Edits to a minibinder against a MarR-type helix-turn-helix protein

The target is an HTH marR-type domain-containing protein, or one domain of it: MSGWTFLTNHAHVLICLARDPEIRVRDIADAVGITERTAQGIITDLVDAGYVHREKDGRRNRYETVDELPLRHPIESDHRIGELLEVLAATRTDSSADTGPRAG

The starting design is an 89-residue minibinder: SNNGGAAALRLFAMLRGPQSPKAEKKFKEMAEEAAETAETTDEAIKALDELTNFLKEEAKKSGEKVPKSEEELLERIREVFKKIIIAAQ

The predicted pose of the binder on its target:
Amino acid sequence: MSGWTFLTNHAHVLICLARDPEIRVRDIADAVGITERTAQGIITDLVDAGYVHREKDGRRNRYETVDELPLRHPIESDHRIGELLEVLAATRTDSSADTGPRAG
Amino acid sequence: SNNGGAAALRLFAMLRGPQSPKAEKKFKEMAEEAAETAETTDEAIKALDELTNFLKEEAKKSGEKVPKSEEELLERIREVFKKIIIAAQ
Repeated sequence: MSGWTFLTNHAHVLICLARDPEIRVRDIADAVGITERTAQGIITDLVDAGYVHREKDGRRNRYETVDELPLRHPIESDHRIGELLEVLAATRTDSSADTGPRAG
Repeated sequence: SNNGGAAALRLFAMLRGPQSPKAEKKFKEMAEEAAETAETTDEAIKALDELTNFLKEEAKKSGEKVPKSEEELLERIREVFKKIIIAAQ
């Protein structure tokens, strides 16, 4: 991948959360190339907008990308942000499906 | 206004943006105005197309070489957001 992209740091953080639901903020910061404070701010933005759900799983946060936007009436249970995440993750990595995470 | 369409447009602008800070400000203003004013699914889809075209035009004006893979990603993401907007109906 070249360094040129239309993707924002919010997109990069979203990809990290989708790939590893139990990722630590420090690891997100390192992967994206931002401070931990900035990464936490982006995570908060995504949670407040309703695209990421954050829960405690024992000692650590667990992140789940929300299947639907903040909408009241989804047409089907399979209408998900997961297709977006697959597109984002494929371009960010090697464009191969050799180790892709489960959708959803 | 169309709450589902508005949310999709705001998410699109959260995840995509031009490289230039000045263009980014204008892009986010366009996205927010579209989110506030698009009342129908067709209006939200039209706004999505306009935002996508803005990104392409800003890349041309900058003289920056946009990799073909990035252009394909932009189109793929536009298609996904179109589906999201339609599903929000």

The site combines a loop, target Trp4 to Thr8, with a largely nonpolar surface that includes target Leu14, Tyr51, Leu84, Val87 and Leu88. The binder's first helix and the loop after it make backbone hydrogen bonds to target Phe6, Thr8 and Tyr51. Its third helix and the next loop cover target Trp4 and Phe6, and its fourth helix runs from these two rings to target Glu83.

All structures and effects here are computed, so a prediction rather than an experiment settles each outcome. Every mutant is made from, and compared with, the incumbent, the best binder so far. Residues belong to the binder unless marked as the target's.

1. The predicted outcome of Leu11→Phe with Gly17→Glu is a loss of binding. In the incumbent, Leu11 of the first helix rests on target Tyr51, and loop residue Gly17 shares a backbone hydrogen bond with target Phe6. Both side chains grow, but the mutant cannot be placed reliably on the target, so the cause is unknown.

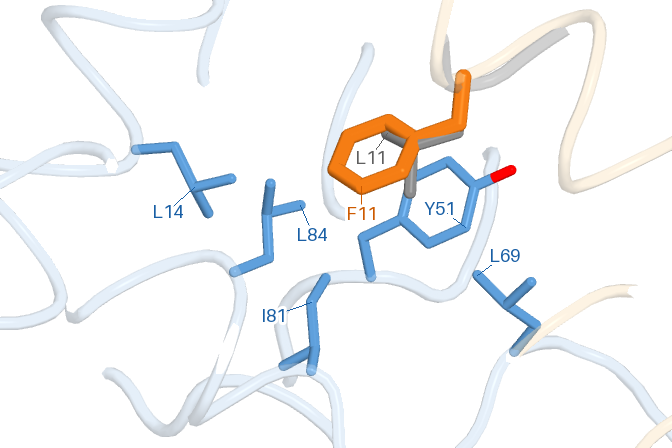
Leu11→Phe is overlaid on the incumbent's pose near target Leu14, Tyr51 and Leu84, with the old side chain gray, the new one orange and target residues blue. These views use one predicted model apiece and draw its polar contacts as dashes; only those that persist from model to model count as bonds in the text.

2. According to the model, Leu11→Phe with Glu36→Lys likely diminishes binding. The second edit reverses a charge in the second helix, at a position with no regular target contact. The bound arrangement is again uncertain, and the contacts do not explain the loss.

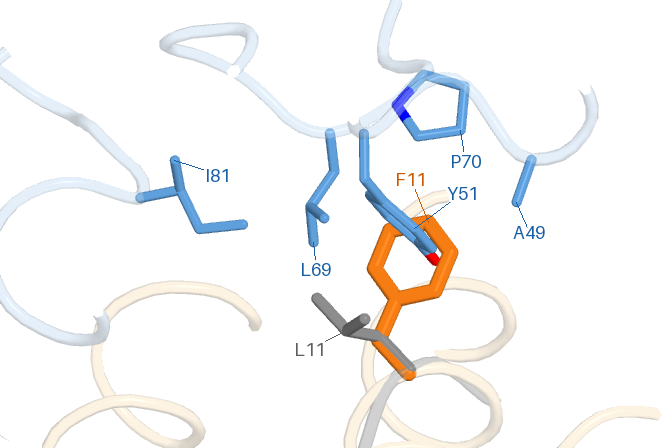
Leu11→Phe is overlaid on the incumbent's pose near target Ala49, Tyr51 and Leu69.

3. Ala8→Ile, Leu11→Ala and Leu55→Phe take predicted binding down from the incumbent's. Ala8 has no steady partner, Leu11 meets target Tyr51, and Leu55 of the third helix meets target Phe6. Shrinking one leucine may leave a gap and enlarging the other may cause crowding, though no dependable complex emerges to show either.

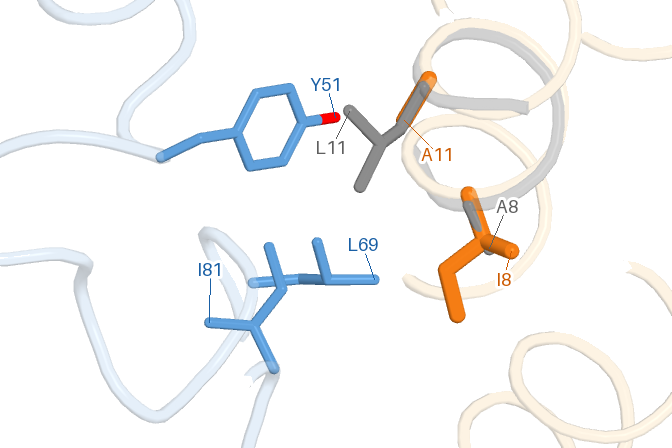
Leu11→Ala and Ala8→Ile are overlaid on the incumbent's pose near target Tyr51, Leu69 and Ile81.

4. Set against the incumbent, the Leu15→Phe, Ile77→Glu and Phe81→Trp mutant is predicted to bind worse. Leu15 ordinarily touches target Ala11 and Leu14, while Ile77 and Phe81 of the fourth helix share target Leu84. The new contacts are unresolved, but a carboxylate and two larger side chains may fit poorly on these nonpolar surfaces.

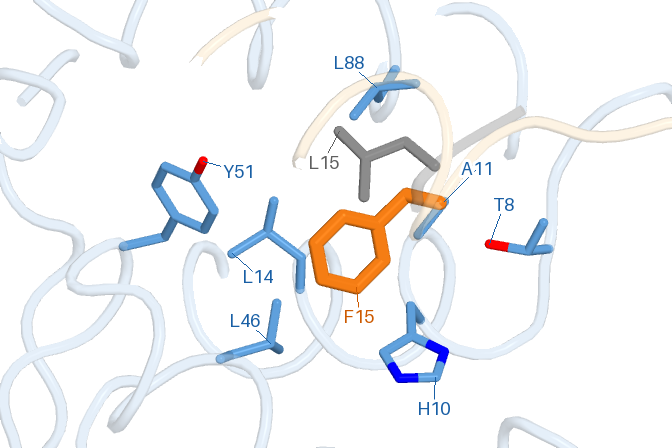
Leu15→Phe is overlaid on the incumbent's pose near target Thr8, Ala11 and Leu14.

5. The computed outcome of Leu11→Phe with Glu71→Phe is no real change in binding. Phe11 keeps target Tyr51 and also reaches target Leu14, Leu69 and Leu84. Position 71, previously unengaged, now meets target Phe6, while Pro67 loses target Trp4. Gains and losses may cancel, and the starting design stays.

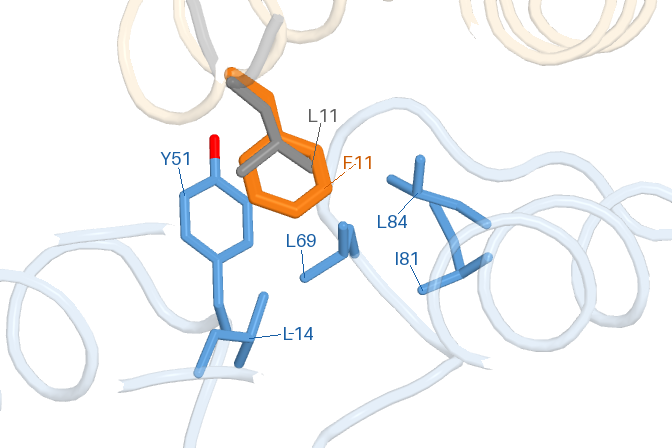
Leu11→Phe is shown among target Leu14, Tyr51, Leu69 and Leu84.

6. The model suggests that Leu15→Asp, Glu64→Gln and Leu73→Val likely weaken binding. In the incumbent, Glu64 hydrogen-bonds to target Trp4, and Leu73 lies against target Leu7, Val87 and Thr91. The mutant has no trustworthy placement. A charge at position 15, beside target Ala11 and Leu14, is one plausible cost, and valine's shorter reach is another.

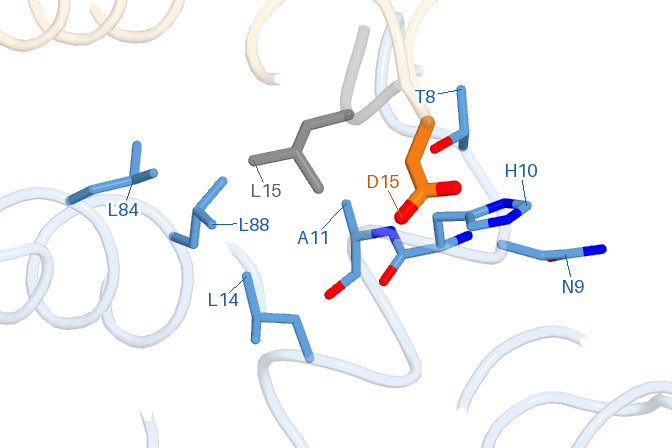
Leu15→Asp is overlaid on the incumbent's pose near target Thr8, Ala11 and Leu14.

7. With Ala8→Arg, Lys65→Arg and Leu74→Met on the binder, predicted binding is down. Of the original residues, only Leu74 consistently touches the target, at Phe6. Flexible methionine might support that ring less well, but the mutant's geometry is uncertain and either arginine could contribute.

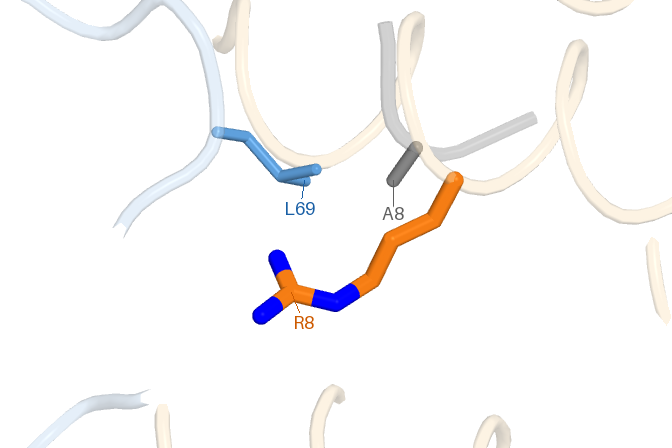
Ala8→Arg is overlaid on the incumbent's pose near target Leu69.

8. The Ala7→Leu, Leu15→Arg and Leu55→Val mutant is judged worse in predicted binding. The incumbent's Ala7 backbone bonds to target Tyr51, Leu15 faces nonpolar side chains, and Leu55 supports target Phe6. Without a reliable complex, a buried charge at 15 and looser packing at 55 remain conjectures.

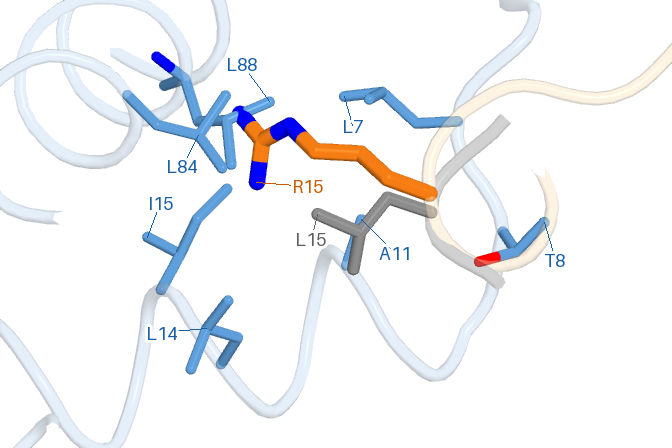
Leu15→Arg is overlaid on the incumbent's pose near target Ala11, Leu14 and Leu88.

9. The expected outcome of Leu11→Phe with Gln19→Lys is essentially unchanged binding. Phe11 adds target Leu14, Ile81 and Leu84 to its contacts. Lys19 still lies on target Trp4 but lacks glutamine's hydrogen bond to the backbone of target Thr5, which may offset the wider packing. The starting design remains the incumbent.

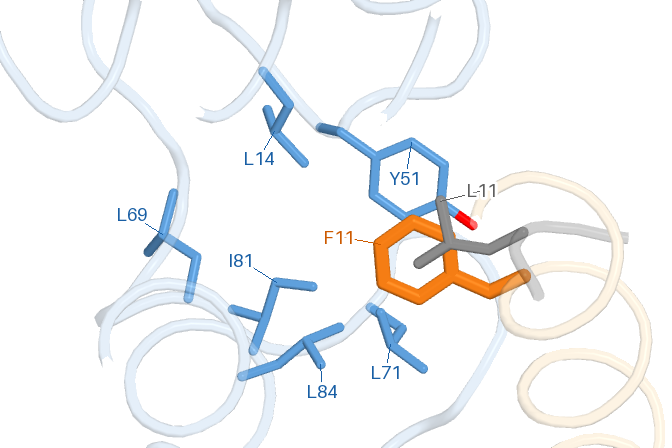
Leu11→Phe is shown among target Leu14, Tyr51, Ile81 and Leu84.

10. From what the model says, Arg16→Phe with Gly17→Glu likely enhances binding greatly. Phe16 meets target Phe6 and Leu7 as arginine does, but an uncharged ring probably suits these hydrophobic partners better. Glu17 preserves the backbone bond to target Phe6 and adds contact with target Thr8, while Val66 now also reaches target Phe6. Neither edit is isolated, and both pass into the new incumbent.

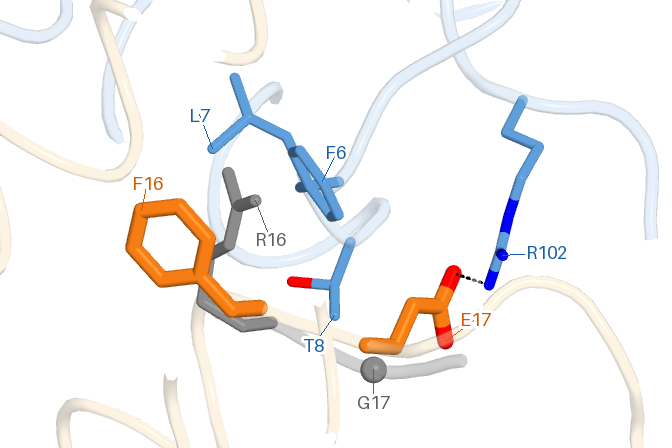
Arg16→Phe and Gly17→Glu are shown beside target Phe6, Leu7 and Thr8.

11. Phe16→Ile, Pro18→Trp and Glu70→Lys send predicted binding sharply down. Pro18 has no steady partner, but Glu70 lies along target Trp4 to Phe6, hydrogen-bonding to target Thr5 and the target Phe6 backbone. Lysine's side chain cannot accept such bonds. That may be why no credible complex forms, although the two loop edits could also matter.

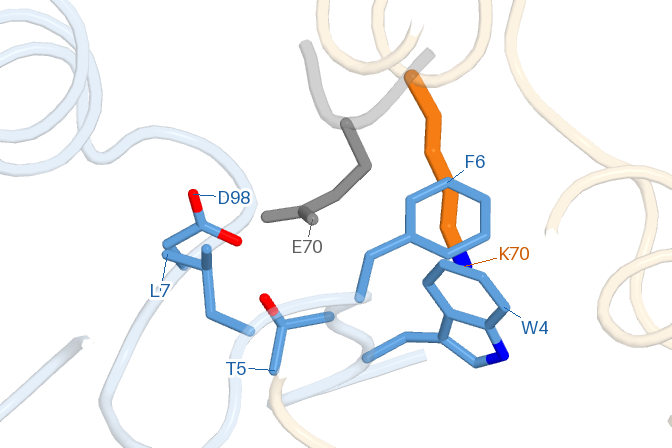
Glu70→Lys is overlaid on the incumbent's pose near target Trp4, Thr5 and Phe6.

12. Compared with the incumbent, the Leu15→Trp and Val66→Asp mutant is predicted to bind far worse. Leu15 sits against target Ala11 with its backbone bonded to target Thr8, and Val66 covers target Trp4 and Phe6. The new arrangement is unresolved, but an indole may be too bulky at 15, and aspartate is probably a poor partner for two aromatic rings.

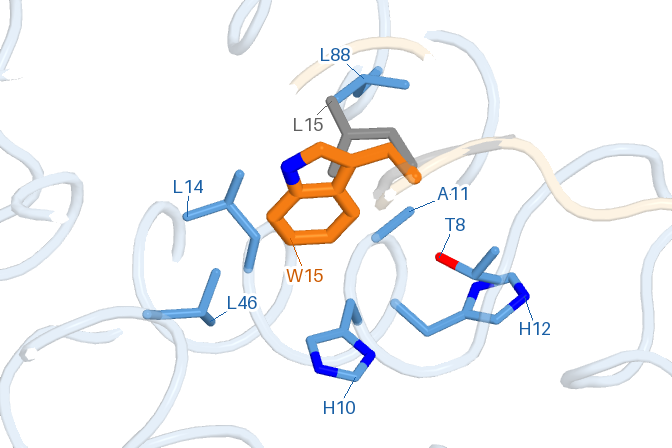
Leu15→Trp is overlaid on the incumbent's pose near target Thr8, Ala11 and Leu14.

13. The modelled outcome of Ala7→Val with Ile77→Tyr is a loss of binding. Val7 turns a glancing contact into packing against target Tyr51 and Leu69. Tyr77 keeps target Leu88 but exchanges target Leu84 and Val87 for target Leu85, and Phe81 also loses target Leu84. The large ring may unsettle the fourth helix by more than valine can repay.

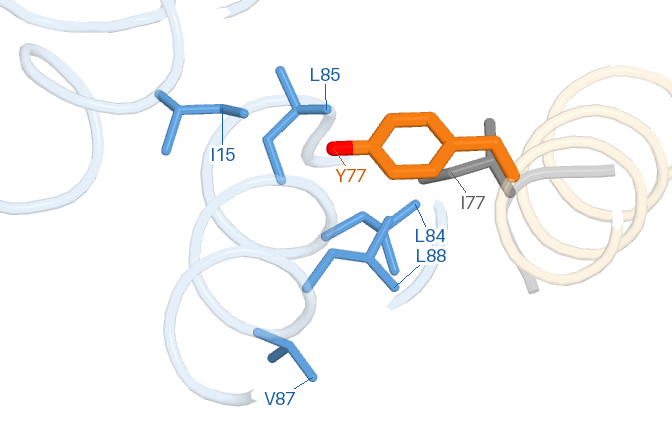
Ile77→Tyr is shown among target Leu84, Leu85, Val87 and Leu88.

14. By the model's account, Leu15→Phe, Phe16→Trp and Glu17→Asp likely diminish binding severely. In the incumbent, this stretch pairs its backbone with target Phe6 and Thr8. Two larger side chains and a shorter acid could disturb that pairing, but the mutant's position is too uncertain to tell.

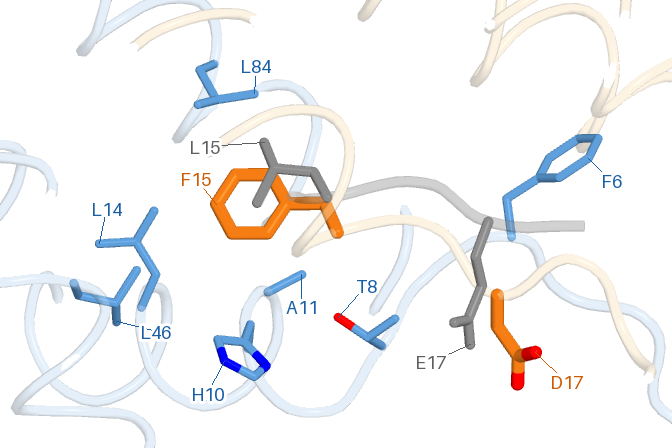
Leu15→Phe and Glu17→Asp are shown near target Phe6, Thr8, Ala11 and Leu14.

15. With Leu11→Phe, Glu64→Gly and Ile77→Thr on the binder, predicted binding is up. Phe11 spans target Leu14, Tyr51 and Leu84, where leucine meets only the tyrosine. Gly64 gives up an already faint contact with target Trp4, and Thr77 only grazes isoleucine's partners, target Leu84, Val87 and Leu88. Since Phe11 brings no gain in earlier combinations, context seems to matter, and a smaller residue at 77 may leave the ring room near target Leu84. All three edits are carried forward.

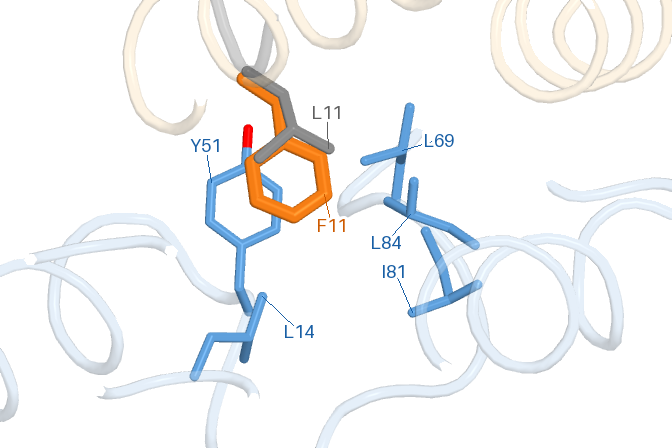
Leu11→Phe is shown among target Leu14, Tyr51 and Leu84.

16. The Phe16→Leu and Glu17→Gly mutant is judged about equivalent to the incumbent in predicted binding. Leu16 still covers target Phe6 and Leu7. Gly17 loses target Thr8 but keeps the backbone bond to target Phe6, and Leu15 regains target Leu14. An aromatic ring and a glutamate thus appear dispensable when replaced together in this way. The incumbent stays.

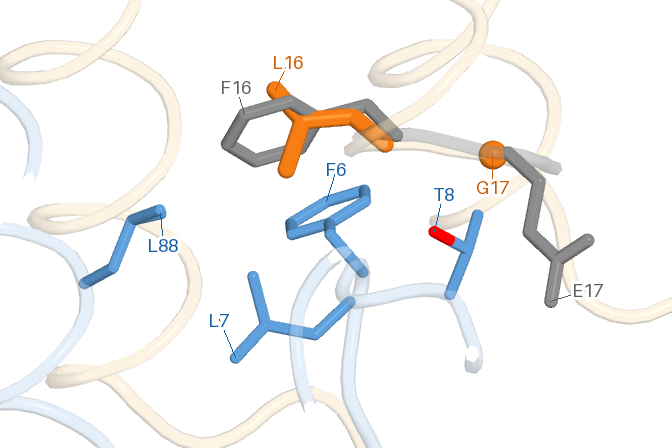
Phe16→Leu and Glu17→Gly are shown beside target Phe6, Leu7 and Thr8.

17. The predicted outcome of Pro67→Ile, Leu73→Ile and Leu74→Met is a large loss of binding. In the incumbent, Pro67 meets target Trp4, Leu74 meets target Phe6, and Leu73 bridges target Leu7, Val87, Leu88 and Thr91. All three replacements are nonpolar, yet no reliable complex results, suggesting that side-chain shape or proline's rigidity matters here.

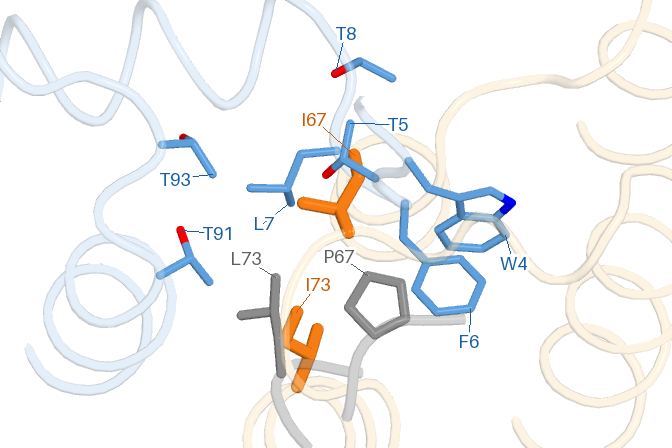
Leu73→Ile and Pro67→Ile are overlaid on the incumbent's pose near target Trp4, Leu7 and Thr91.

The best design is mutant 15, which carries Leu11→Phe, Arg16→Phe, Gly17→Glu, Glu64→Gly and Ile77→Thr. Its interface is modelled with confidence, and it is predicted to bind far better than the start.

Its sequence is: SNNGGAAALRFFAMLFEPQSPKAEKKFKEMAEEAAETAETTDEAIKALDELTNFLKEEAKKSGGKVPKSEEELLERTREVFKKIIIAAQ

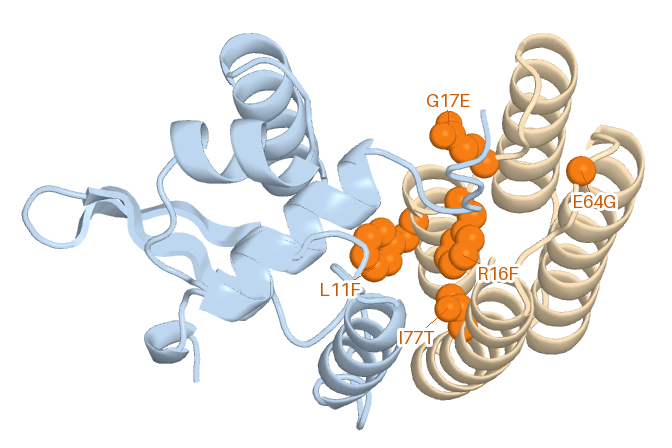
The whole final complex shows the target in pale blue, the binder in pale orange and the side chains that differ from the start as orange spheres.

The predictions favor a binder that pairs with the target's loop and surrounds its nonpolar side chains. The backbone at positions 14, 15 and 17 bonds to target Thr8 and Phe6, with further hydrogen bonds to that loop from Gln19 and Glu70. Leucine at 15 and a hydrophobic residue at 16, phenylalanine or leucine, suit this stretch, while Leu55, Ala59, Val66, Pro67 and Leu74 enclose target Trp4 and Phe6. Across the target's helices, the favored design uses Leu73, a salt bridge from Lys83 to target Glu83, and Phe11 in combination with Thr77 and Gly64.

The predictions disfavor mutants with charge or aromatic bulk at 15, glutamate or tyrosine at 77, aspartate at 66, lysine at 70, or replacements for the leucines at 55, 73 and 74. Each of these cautions is inferred from edits made in combination.